Reading an antibody interface on a VapC45 PIN-like domain

The surface covered by the binder centred on a short loop and the helix following it, with charged loops on either side. It belonged to a VapC45 PIN-like domain-containing protein from Verrucomicrobiota, and the binder was an antibody Fv. Nothing here was measured: the structures were computed, and the effects on binding are only plausible predictions.

Target: MRIYFDENFSHRIVSGMSEFQKAKPSEGISVIWTPDEFGKGAKDEEWSIVLTQDINIHRTRAQWEMCQQNKIGIFFFKPPRAGWSHWVIVREVVNRWEEIKLLAKQKRPFGFVIEQRKKKIVPL

Starting Fv: VH: QVQLVQSGAEVKKPGASVKVSCKASGYTFTRHNMNWVRQAPGQGLEWIGVIVPKYSKSWLDQKFKDRVTITVDKSTSTAYMELSSLRSEDTAVYYCARISKRYSYFDYWGQGTLVTVSS VL: EIVLTQSPATLSLSPGERATLSCRASESVEYLDEDLLNWFQQKPGQPPKLLIHAADFLESGVPSRFSGSGSGTDFTLTISSLEPEDFAVYFCQQAGISVFTFGGGTKVEIK

Predicted complex (target, then binder):
Amino acid sequence: MRIYFDENFSHRIVSGMSEFQKAKPSEGISVIWTPDEFGKGAKDEEWSIVLTQDINIHRTRAQWEMCQQNKIGIFFFKPPRAGWSHWVIVREVVNRWEEIKLLAKQKRPFGFVIEQRKKKIVPL
Amino acid sequence: QVQLVQSGAEVKKPGASVKVSCKASGYTFTRHNMNWVRQAPGQGLEWIGVIVPKYSKSWLDQKFKDRVTITVDKSTSTAYMELSSLRSEDTAVYYCARISKRYSYFDYWGQGTLVTVSS
Amino acid sequence: EIVLTQSPATLSLSPGERATLSCRASESVEYLDEDLLNWFQQKPGQPPKLLIHAADFLESGVPSRFSGSGSGTDFTLTISSLEPEDFAVYFCQQAGISVFTFGGGTKVEIK
Repeated sequence: MRIYFDENFSHRIVSGMSEFQKAKPSEGISVIWTPDEFGKGAKDEEWSIVLTQDINIHRTRAQWEMCQQNKIGIFFFKPPRAGWSHWVIVREVVNRWEEIKLLAKQKRPFGFVIEQRKKKIVPL
Repeated sequence: QVQLVQSGAEVKKPGASVKVSCKASGYTFTRHNMNWVRQAPGQGLEWIGVIVPKYSKSWLDQKFKDRVTITVDKSTSTAYMELSSLRSEDTAVYYCARISKRYSYFDYWGQGTLVTVSS
Repeated sequence: EIVLTQSPATLSLSPGERATLSCRASESVEYLDEDLLNWFQQKPGQPPKLLIHAADFLESGVPSRFSGSGSGTDFTLTISSLEPEDFAVYFCQQAGISVFTFGGGTKVEIK
């Protein structure tokens, strides 16, 4: 399973999550930052699971249709009104990681939203 | 700081085409969707369409689907809008506008390009 | 398509007075517990300037005399005490999926 973080996440957060996930190699999960891997010879079937902070992934039809056609699973971290501060987004990613990995096993395509101060990850 | 700089004013005859450019700076071009909006003299704002620069994929309002093409050049961070088969009612100021990732609002606008269609 | 109806079309007021501008949507503009309705100011020869997003969130650098309210389909922009620079046209805007519409505008002019 490949879990891609969109370029809207700091590369540092993604590198940290990658190192944490390497402690569980039997889970078969790779953590990838999309600007470094995706844009260089990537195939559509390598786009399994994408984490994003961009509301337009769902709100722009051109973008949403592309996700649906390519059987992509989306986790949308809905920004709070003032935006994500560094340590707040780090905490959200870490705290939600086990639930994300569980939900990511569902048949694609799918979409979920993660909101600060809401306990449950819910469908878009 | 974010800037959207558009090409200069154009005067066209009916039946011609016009291509307006919008050069973006101060942000990573592929990280934000680009929109085109027009405003006829003394009139309100009319959304034309959007492009996702990362994928060069666009969506147009149905009114413009047959006459507008929106494209990007990622190497120059420039968006383009081409309107064909011009009519006098296409006389307007054409704006490019960037959309916010947090909420779907236009957070930065180009200065506008006046397109005048006259015989 | 969501239609936005702004009223009044023109609001003739003096400096220091309160301006109340209405925007009514043909269907709800709610998305994930937020109202995706925005307010813009436009002066002659200039592009629109964002004042308020998500119905009531005041943009940085916008004076506190501006406020937004409402939910679902009915929205209001209020200018508590008009300044000379506030005489302009005001638009509401909604963000549907890939379809953005603007209200017809309210011109706030000096009496």

Numbering runs sequentially along each chain, not by an antibody scheme. Binder residues are labelled heavy-chain or light-chain, and all others are the target's. Each mutant was compared with the parent, the best design up to that point.

1. Light-chain Tyr31→Trp + Ser98→Asp. The tyrosine had lain against Ile55, His58 and Arg59, and the serine had hydrogen-bonded to the backbone of Arg59 and Arg61. The mutant was expected to be a stronger binder and became the parent. In a shifted pose, the tryptophan bonded to the Ile55 backbone and covered Ile57 and Thr60, while the aspartate formed a salt bridge with Arg61. The larger ring and the complementary charge may both have helped.

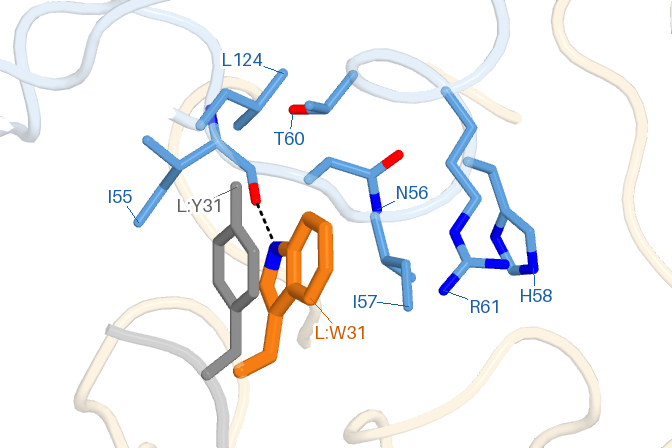
Light-chain Tyr31→Trp near Ile55, Ile57 and Thr60, with the old side chain gray, the new one orange and target residues blue. The close-ups each come from a single predicted structure, whose polar contacts are dashed; some don't hold up in repeat predictions, and the text doesn't count them.

2. Heavy-chain Arg31→Asp + light-chain Leu32→Asn. The arginine had rested on Glu7, and the leucine had touched Ile55 and made a backbone bond to Lys78. These edits were predicted to impair binding severely. No reliable pose emerged, so contacts could not explain why, though an acid near Glu7 and a lost hydrophobic side chain were both suspects.

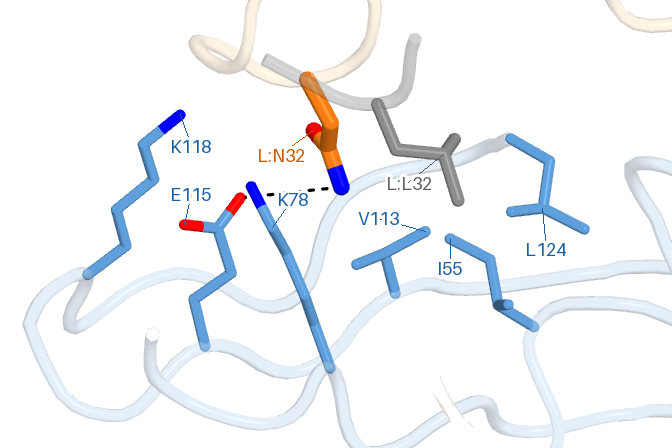
Light-chain Leu32→Asn with Ile55, Lys78 and Val113.

3. Heavy-chain Arg102→Tyr + Ser104→Asn + light-chain Leu36→Tyr. The arginine had touched Pro79, the serine had bonded to Asn56, and the leucine had made no steady contact. The modelled interaction got stronger, and all three edits were carried forward. Heavy-chain Tyr102 lay against Pro79, hydrogen-bonded to Gln53 and paired backbones with Asn56. Heavy-chain Asn104 bonded to Asn56 and the Ile57 backbone, while light-chain Tyr36 only grazed Ile55. The added hydrogen bonds along the central loop probably mattered most.

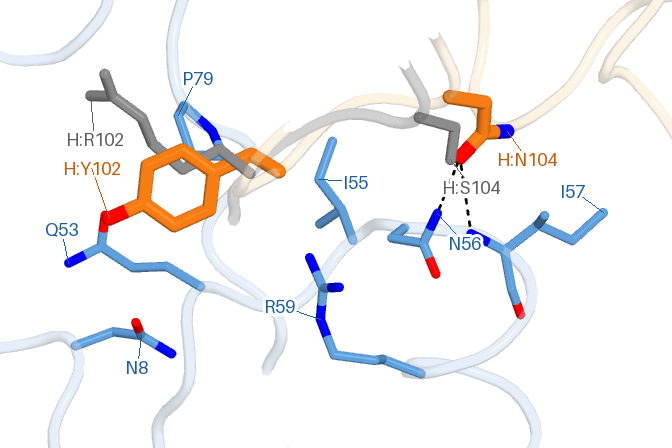
Heavy-chain Arg102→Tyr + Ser104→Asn with Gln53, Asn56, Ile57 and Pro79.

4. Heavy-chain Tyr55→Phe + Lys57→Phe. The tyrosine had packed against Phe38, Ala62, Gln63 and Met66, and the lysine had paired with Glu65. A weaker binder was expected. Heavy-chain Phe55 kept the same neighbours, but heavy-chain Phe57 merely rested on Ala62, making the lost salt bridge the likelier cause.

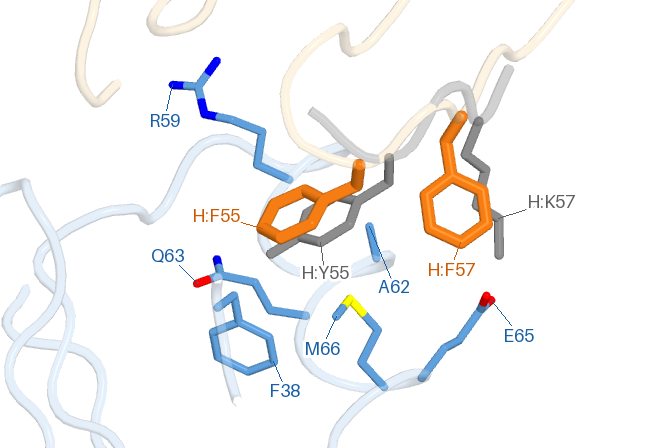
Heavy-chain Tyr55→Phe + Lys57→Phe with Phe38, Ala62, Glu65 and Met66.

5. Heavy-chain Lys54→Arg + Tyr55→Gln. The lysine had formed a salt bridge with Glu7, beside the tyrosine's patch around Phe38 and Met66. The modelled interaction got much weaker. Arginine preserved the bridge, but glutamine only brushed Ala62, and heavy-chain Tyr102 lost its backbone bond to Asn56. A flexible amide seemed a poor substitute for a ring on this largely nonpolar patch.

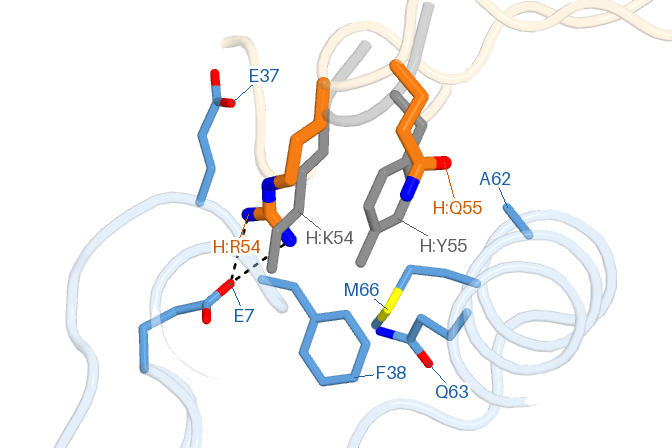
Heavy-chain Lys54→Arg + Tyr55→Gln with Glu7, Phe38, Ala62 and Met66.

6. Heavy-chain Asn33→Asp + Tyr102→Ile. The asparagine had bonded to Asn56 and Arg59, and the tyrosine had engaged Gln53, Asn56 and Pro79. This mutant was expected to be a far weaker binder. The aspartate bonded to Thr60 and Gln63 instead, and the isoleucine kept only Pro79. Both positions had let go of Asn56, which plausibly loosened the centre of the interface.

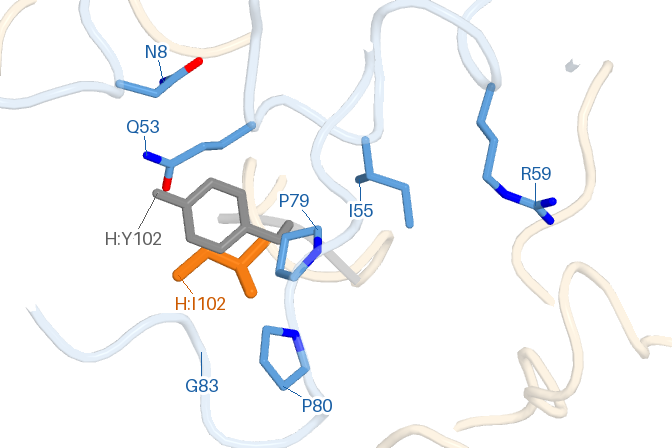
Heavy-chain Tyr102→Ile with Gln53, Ile55 and Pro79.

7. Light-chain Leu32→Phe + Ile97→Phe. The leucine had touched Ile55 and bonded to Lys78 through the backbone, while the isoleucine had grazed Ile57. The pair was predicted to impair binding. Light-chain Phe32 reached Lys78, Val113, Glu115 and Leu124, and light-chain Phe97 met His58, Arg59 and Arg61. The wider contact did not explain the result, though the leucine's Ile55 contact and backbone bond were gone.

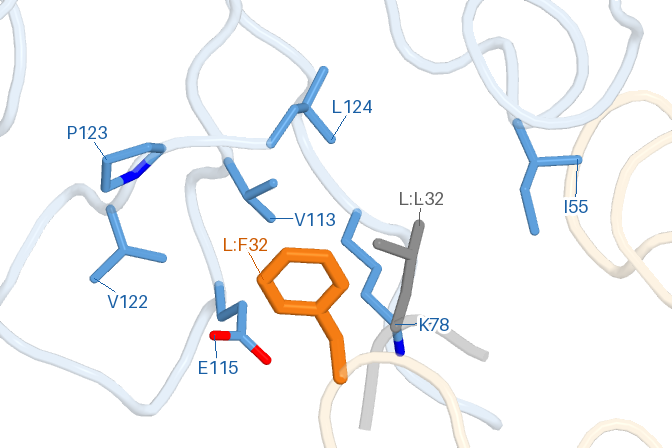
Light-chain Leu32→Phe with Lys78, Val113, Glu115 and Leu124.

8. Heavy-chain Tyr102→Thr + light-chain Trp31→Tyr + Asp33→Gly. The tyrosine had spanned Gln53 and Pro79, and the tryptophan had covered Ile57, Thr60 and Arg61. The aspartate had paired with Lys118, close to the like-charged Glu115. The modelled interaction weakened sharply. Threonine kept only Pro79, glycine made no steady contact, and light-chain Tyr31 returned to its original neighbours as the pose shifted. With three anchors altered, no single loss could be blamed.

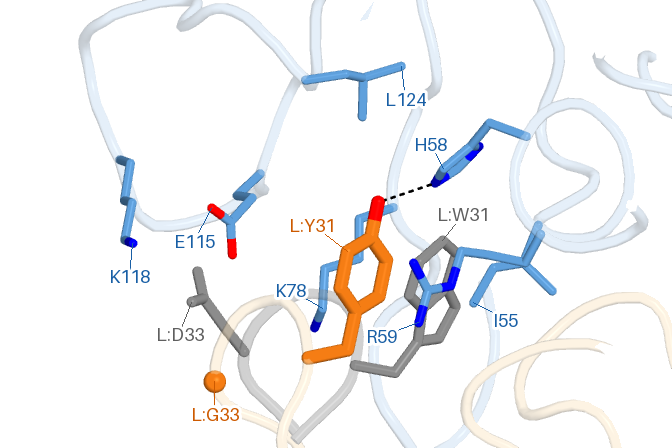
Light-chain Trp31→Tyr + Asp33→Gly with Ile55, His58, Arg59 and Lys118.

9. Heavy-chain Tyr103→Ala + light-chain Asp33→Glu + Glu34→Asn. The tyrosine had packed against Ile55 and Arg81 and bonded to the Pro79 backbone. The aspartate had paired with Lys118, and the glutamate with Lys78 and Arg81. A much weaker binder was expected. Light-chain Glu33 kept its bridge, but alanine made only a backbone bond to Asn56, and asparagine only a hydrogen bond to Lys78. The basic loop around Arg81 had lost both a ring and a countercharge, probably at considerable cost.

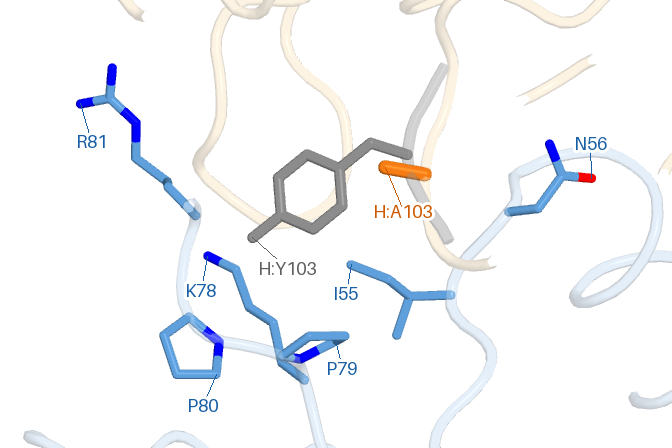
Heavy-chain Tyr103→Ala with Ile55, Asn56, Pro79 and Arg81.

10. Heavy-chain Asn33→Arg + Tyr55→Lys + light-chain Tyr36→Asp. The asparagine had bonded to Asn56 and Arg59, the first tyrosine had covered the Met66 patch, and the second had grazed Ile55. The combination was predicted to impair binding greatly. In an altered pose, lysine paired with Glu7, arginine scarcely reached Asn56, and aspartate had no steady partner. The new salt bridge apparently could not repay the lost packing and hydrogen bonds.

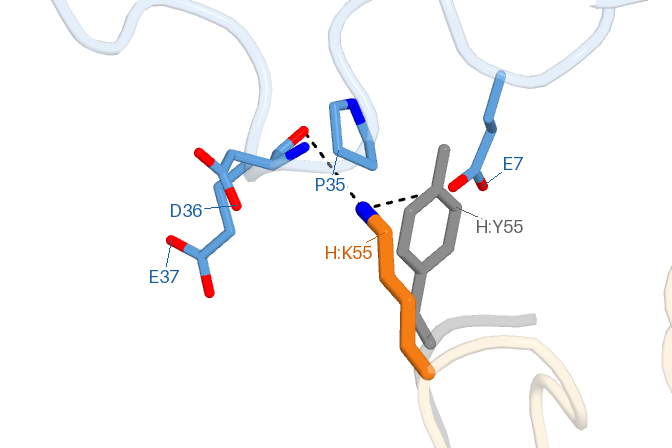
Heavy-chain Tyr55→Lys near Glu7, Asp36 and Glu37, with the old binder laid onto the new pose.

11. Heavy-chain Ile99→Asn + light-chain Glu30→Asp + Ile97→Ser. The first isoleucine had brushed Asn56 and Arg59, the second had brushed Ile57, and the glutamate had made no steady contact. These edits were predicted to improve binding, and the mutant became the parent. The new side chains made little contact themselves. Elsewhere, heavy-chain Thr30 gained a backbone bond to Arg59 and heavy-chain Lys101 one to Asn56, while other bonds to those residues disappeared. The contacts offered no clear explanation.

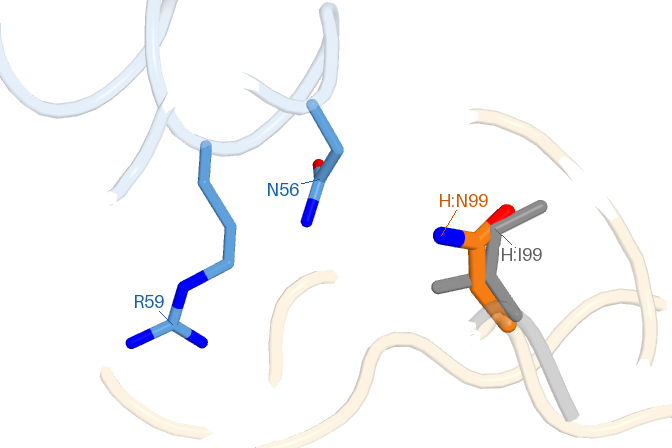
Heavy-chain Ile99→Asn with Asn56 and Arg59.

12. Heavy-chain Ser100→Glu + Tyr102→Thr + light-chain Trp31→Tyr. The serine had grazed Asn56, the tyrosine had engaged Asn8, Gln53, Asn56 and Pro79, and the tryptophan had bonded to Ile55 and covered Ile57. The modelled interaction got far weaker. Glutamate added no new contact, threonine retained only Pro79, and light-chain Tyr31 sat on His58 and Arg59. As in mutant 8, shrinking both aromatic residues probably loosened the hold on the central loop.

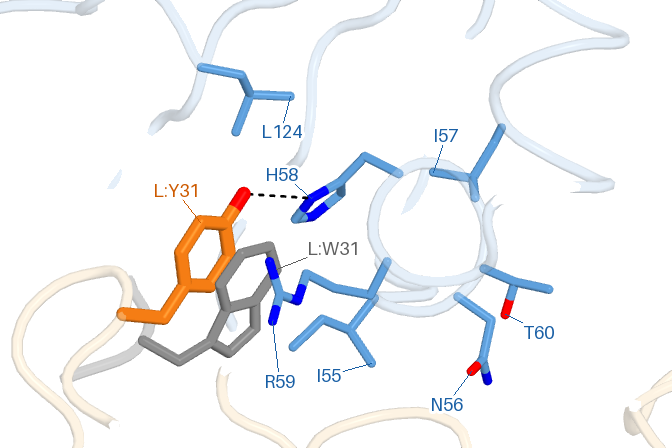
Light-chain Trp31→Tyr with Ile55, Ile57, His58 and Arg59.

13. Heavy-chain Arg31→Tyr + light-chain Trp31→Tyr + Asp98→Glu. The arginine had rested on Glu7, the tryptophan had covered Ile57, Thr60 and Arg61, and the aspartate had held His58 and Arg61. The mutant was expected to be a much weaker binder. The Glu7 contact and Arg61 bridge survived, but the backbone bond to His58 vanished and the pose moved. Light-chain Tyr31 again lay against His58 and Arg59, suggesting that tryptophan helped to set the more favourable arrangement.

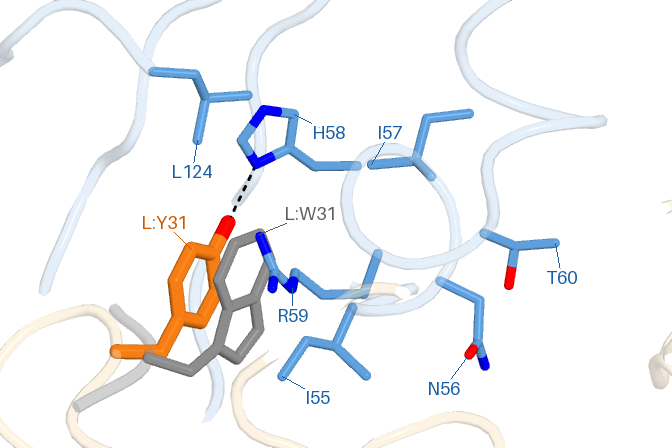
Light-chain Trp31→Tyr with Ile55, His58, Arg59 and Thr60.

14. Heavy-chain Arg31→Asp + Trp59→Phe + Tyr103→Thr. The arginine had touched Glu7, the tryptophan His58 and Arg61, and the tyrosine Ile55, Pro79 and Arg81. The modelled interaction got weaker. Aspartate made a backbone bond to Arg59, phenylalanine kept both neighbours, and threonine held Ile55 and bonded to Asn56 through the backbone. Losing the tyrosine's reach to Pro79 and Arg81 was a plausible cause. The aspartate, also present in mutant 2, here allowed a defined pose.

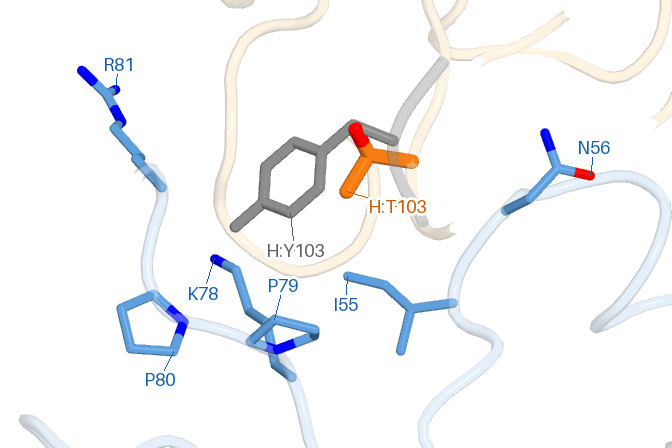
Heavy-chain Tyr103→Thr with Ile55, Asn56, Pro79 and Arg81.

15. Heavy-chain Lys57→Leu + Ser100→Gly + light-chain Gly96→Arg. The lysine had touched Ala62 and paired with Glu65, while the serine and glycine had grazed Asn56 and Ile57 respectively. These edits were predicted to impair binding heavily. Leucine only brushed Ala62, the new glycine had no steady contact, and arginine gained none. The Glu65 bridge was lost again, and exchanging glycines may also have disturbed the shapes of the binder's loops.

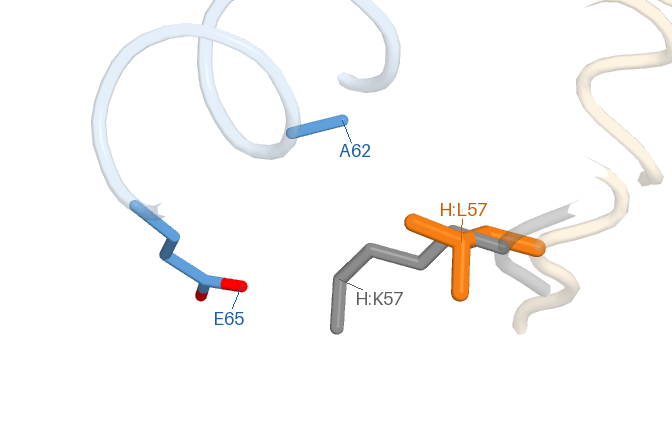
Heavy-chain Lys57→Leu with Ala62 and Glu65.

16. Heavy-chain Trp59→Met + Asn99→Ser + Tyr102→Thr. The tryptophan had packed against His58 and Arg61, the asparagine had grazed Asn56, and the tyrosine had stretched from Asn8 and Gln53 to Pro79. A weaker binder was expected. Methionine scarcely reached His58, and serine still grazed Asn56. Threonine left Asn8 and Gln53 but this time kept the Asn56 backbone bond, perhaps limiting the cost of removing two rings.

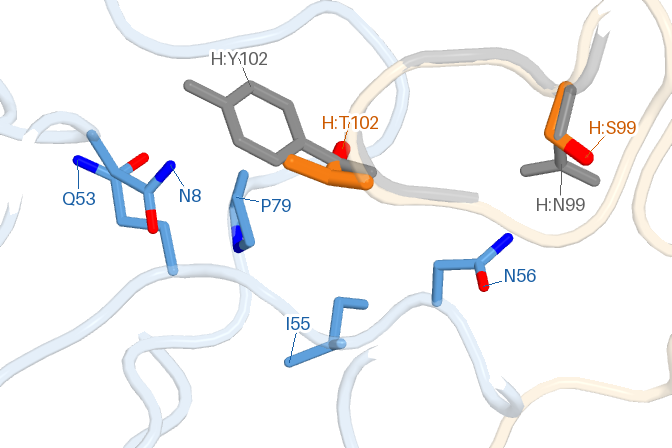
Heavy-chain Asn99→Ser + Tyr102→Thr with Asn8, Gln53, Asn56 and Pro79.

17. Heavy-chain Lys57→Ser + Asn104→Pro + light-chain Asp98→Asn. The lysine had paired with Glu65, the asparagine had bonded to the Ile57 backbone, and the aspartate had paired with Arg61. The modelled interaction weakened. Serine and proline made only glancing contacts, while light-chain Asn98 kept the His58 bond but held Arg61 by a hydrogen bond in place of the salt bridge. Giving up two charge pairs and the Ile57 bond probably accounted for the decline.

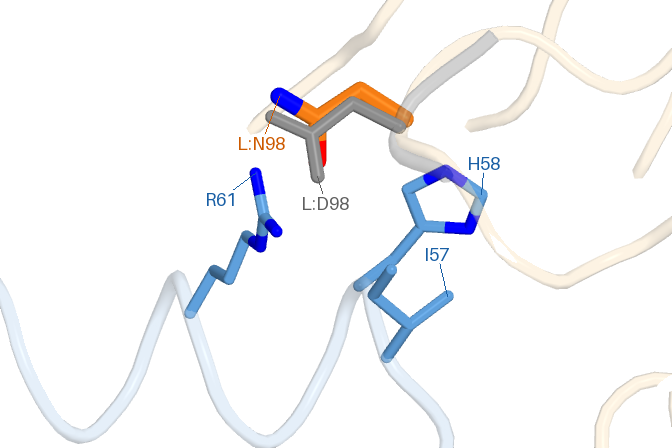
Light-chain Asp98→Asn with Ile57, His58 and Arg61.

The best design overall was mutant 11, which was expected to be a far stronger binder than the start and had a confidently predicted interface. It carried heavy-chain Ile99→Asn + Arg102→Tyr + Ser104→Asn and light-chain Glu30→Asp + Tyr31→Trp + Leu36→Tyr + Ile97→Ser + Ser98→Asp.

Final Fv: VH: QVQLVQSGAEVKKPGASVKVSCKASGYTFTRHNMNWVRQAPGQGLEWIGVIVPKYSKSWLDQKFKDRVTITVDKSTSTAYMELSSLRSEDTAVYYCARNSKYYNYFDYWGQGTLVTVSS VL: EIVLTQSPATLSLSPGERATLSCRASESVDWLDEDYLNWFQQKPGQPPKLLIHAADFLESGVPSRFSGSGSGTDFTLTISSLEPEDFAVYFCQQAGSDVFTFGGGTKVEIK

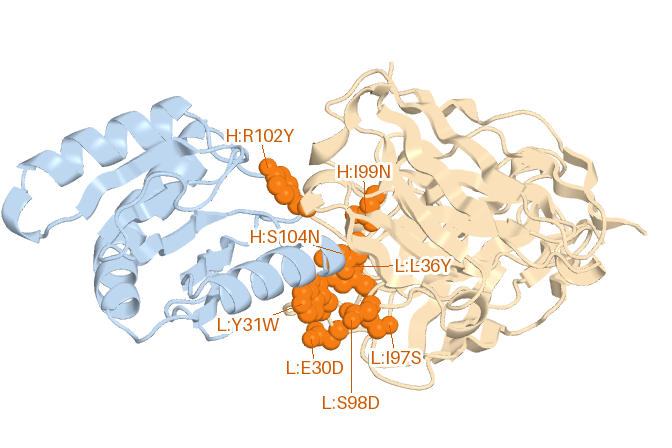
The whole final complex, with the target pale blue, the binder pale orange and side chains that differ from the start as orange spheres.

The predictions favoured a binder that gripped the stretch from Ile55 to Arg61 with aromatic rings and hydrogen bonds. Light-chain Trp31 covered Ile57 and Thr60, heavy-chain Trp59 covered His58, and the small amides of heavy-chain Asn33 and Asn104 bonded to Asn56 and Ile57. Three heavy-chain tyrosines extended the grip: Tyr55 over Ala62 and Met66, Tyr102 between Gln53 and Pro79, and Tyr103 between Ile55 and Arg81.

Around this core, the models favoured opposite charges: heavy-chain Lys54 and Lys57 for Glu7 and Glu65, light-chain Asp98 for Arg61, light-chain Glu34 for Lys78 and Arg81, and an acid at light-chain position 33 for Lys118. They argued against shrinking the rings, neutralising these charge pairs, or replacing light-chain Leu32 with either a polar or a bulkier residue. Because every mutant combined several edits, these preferences remained inferences about each position.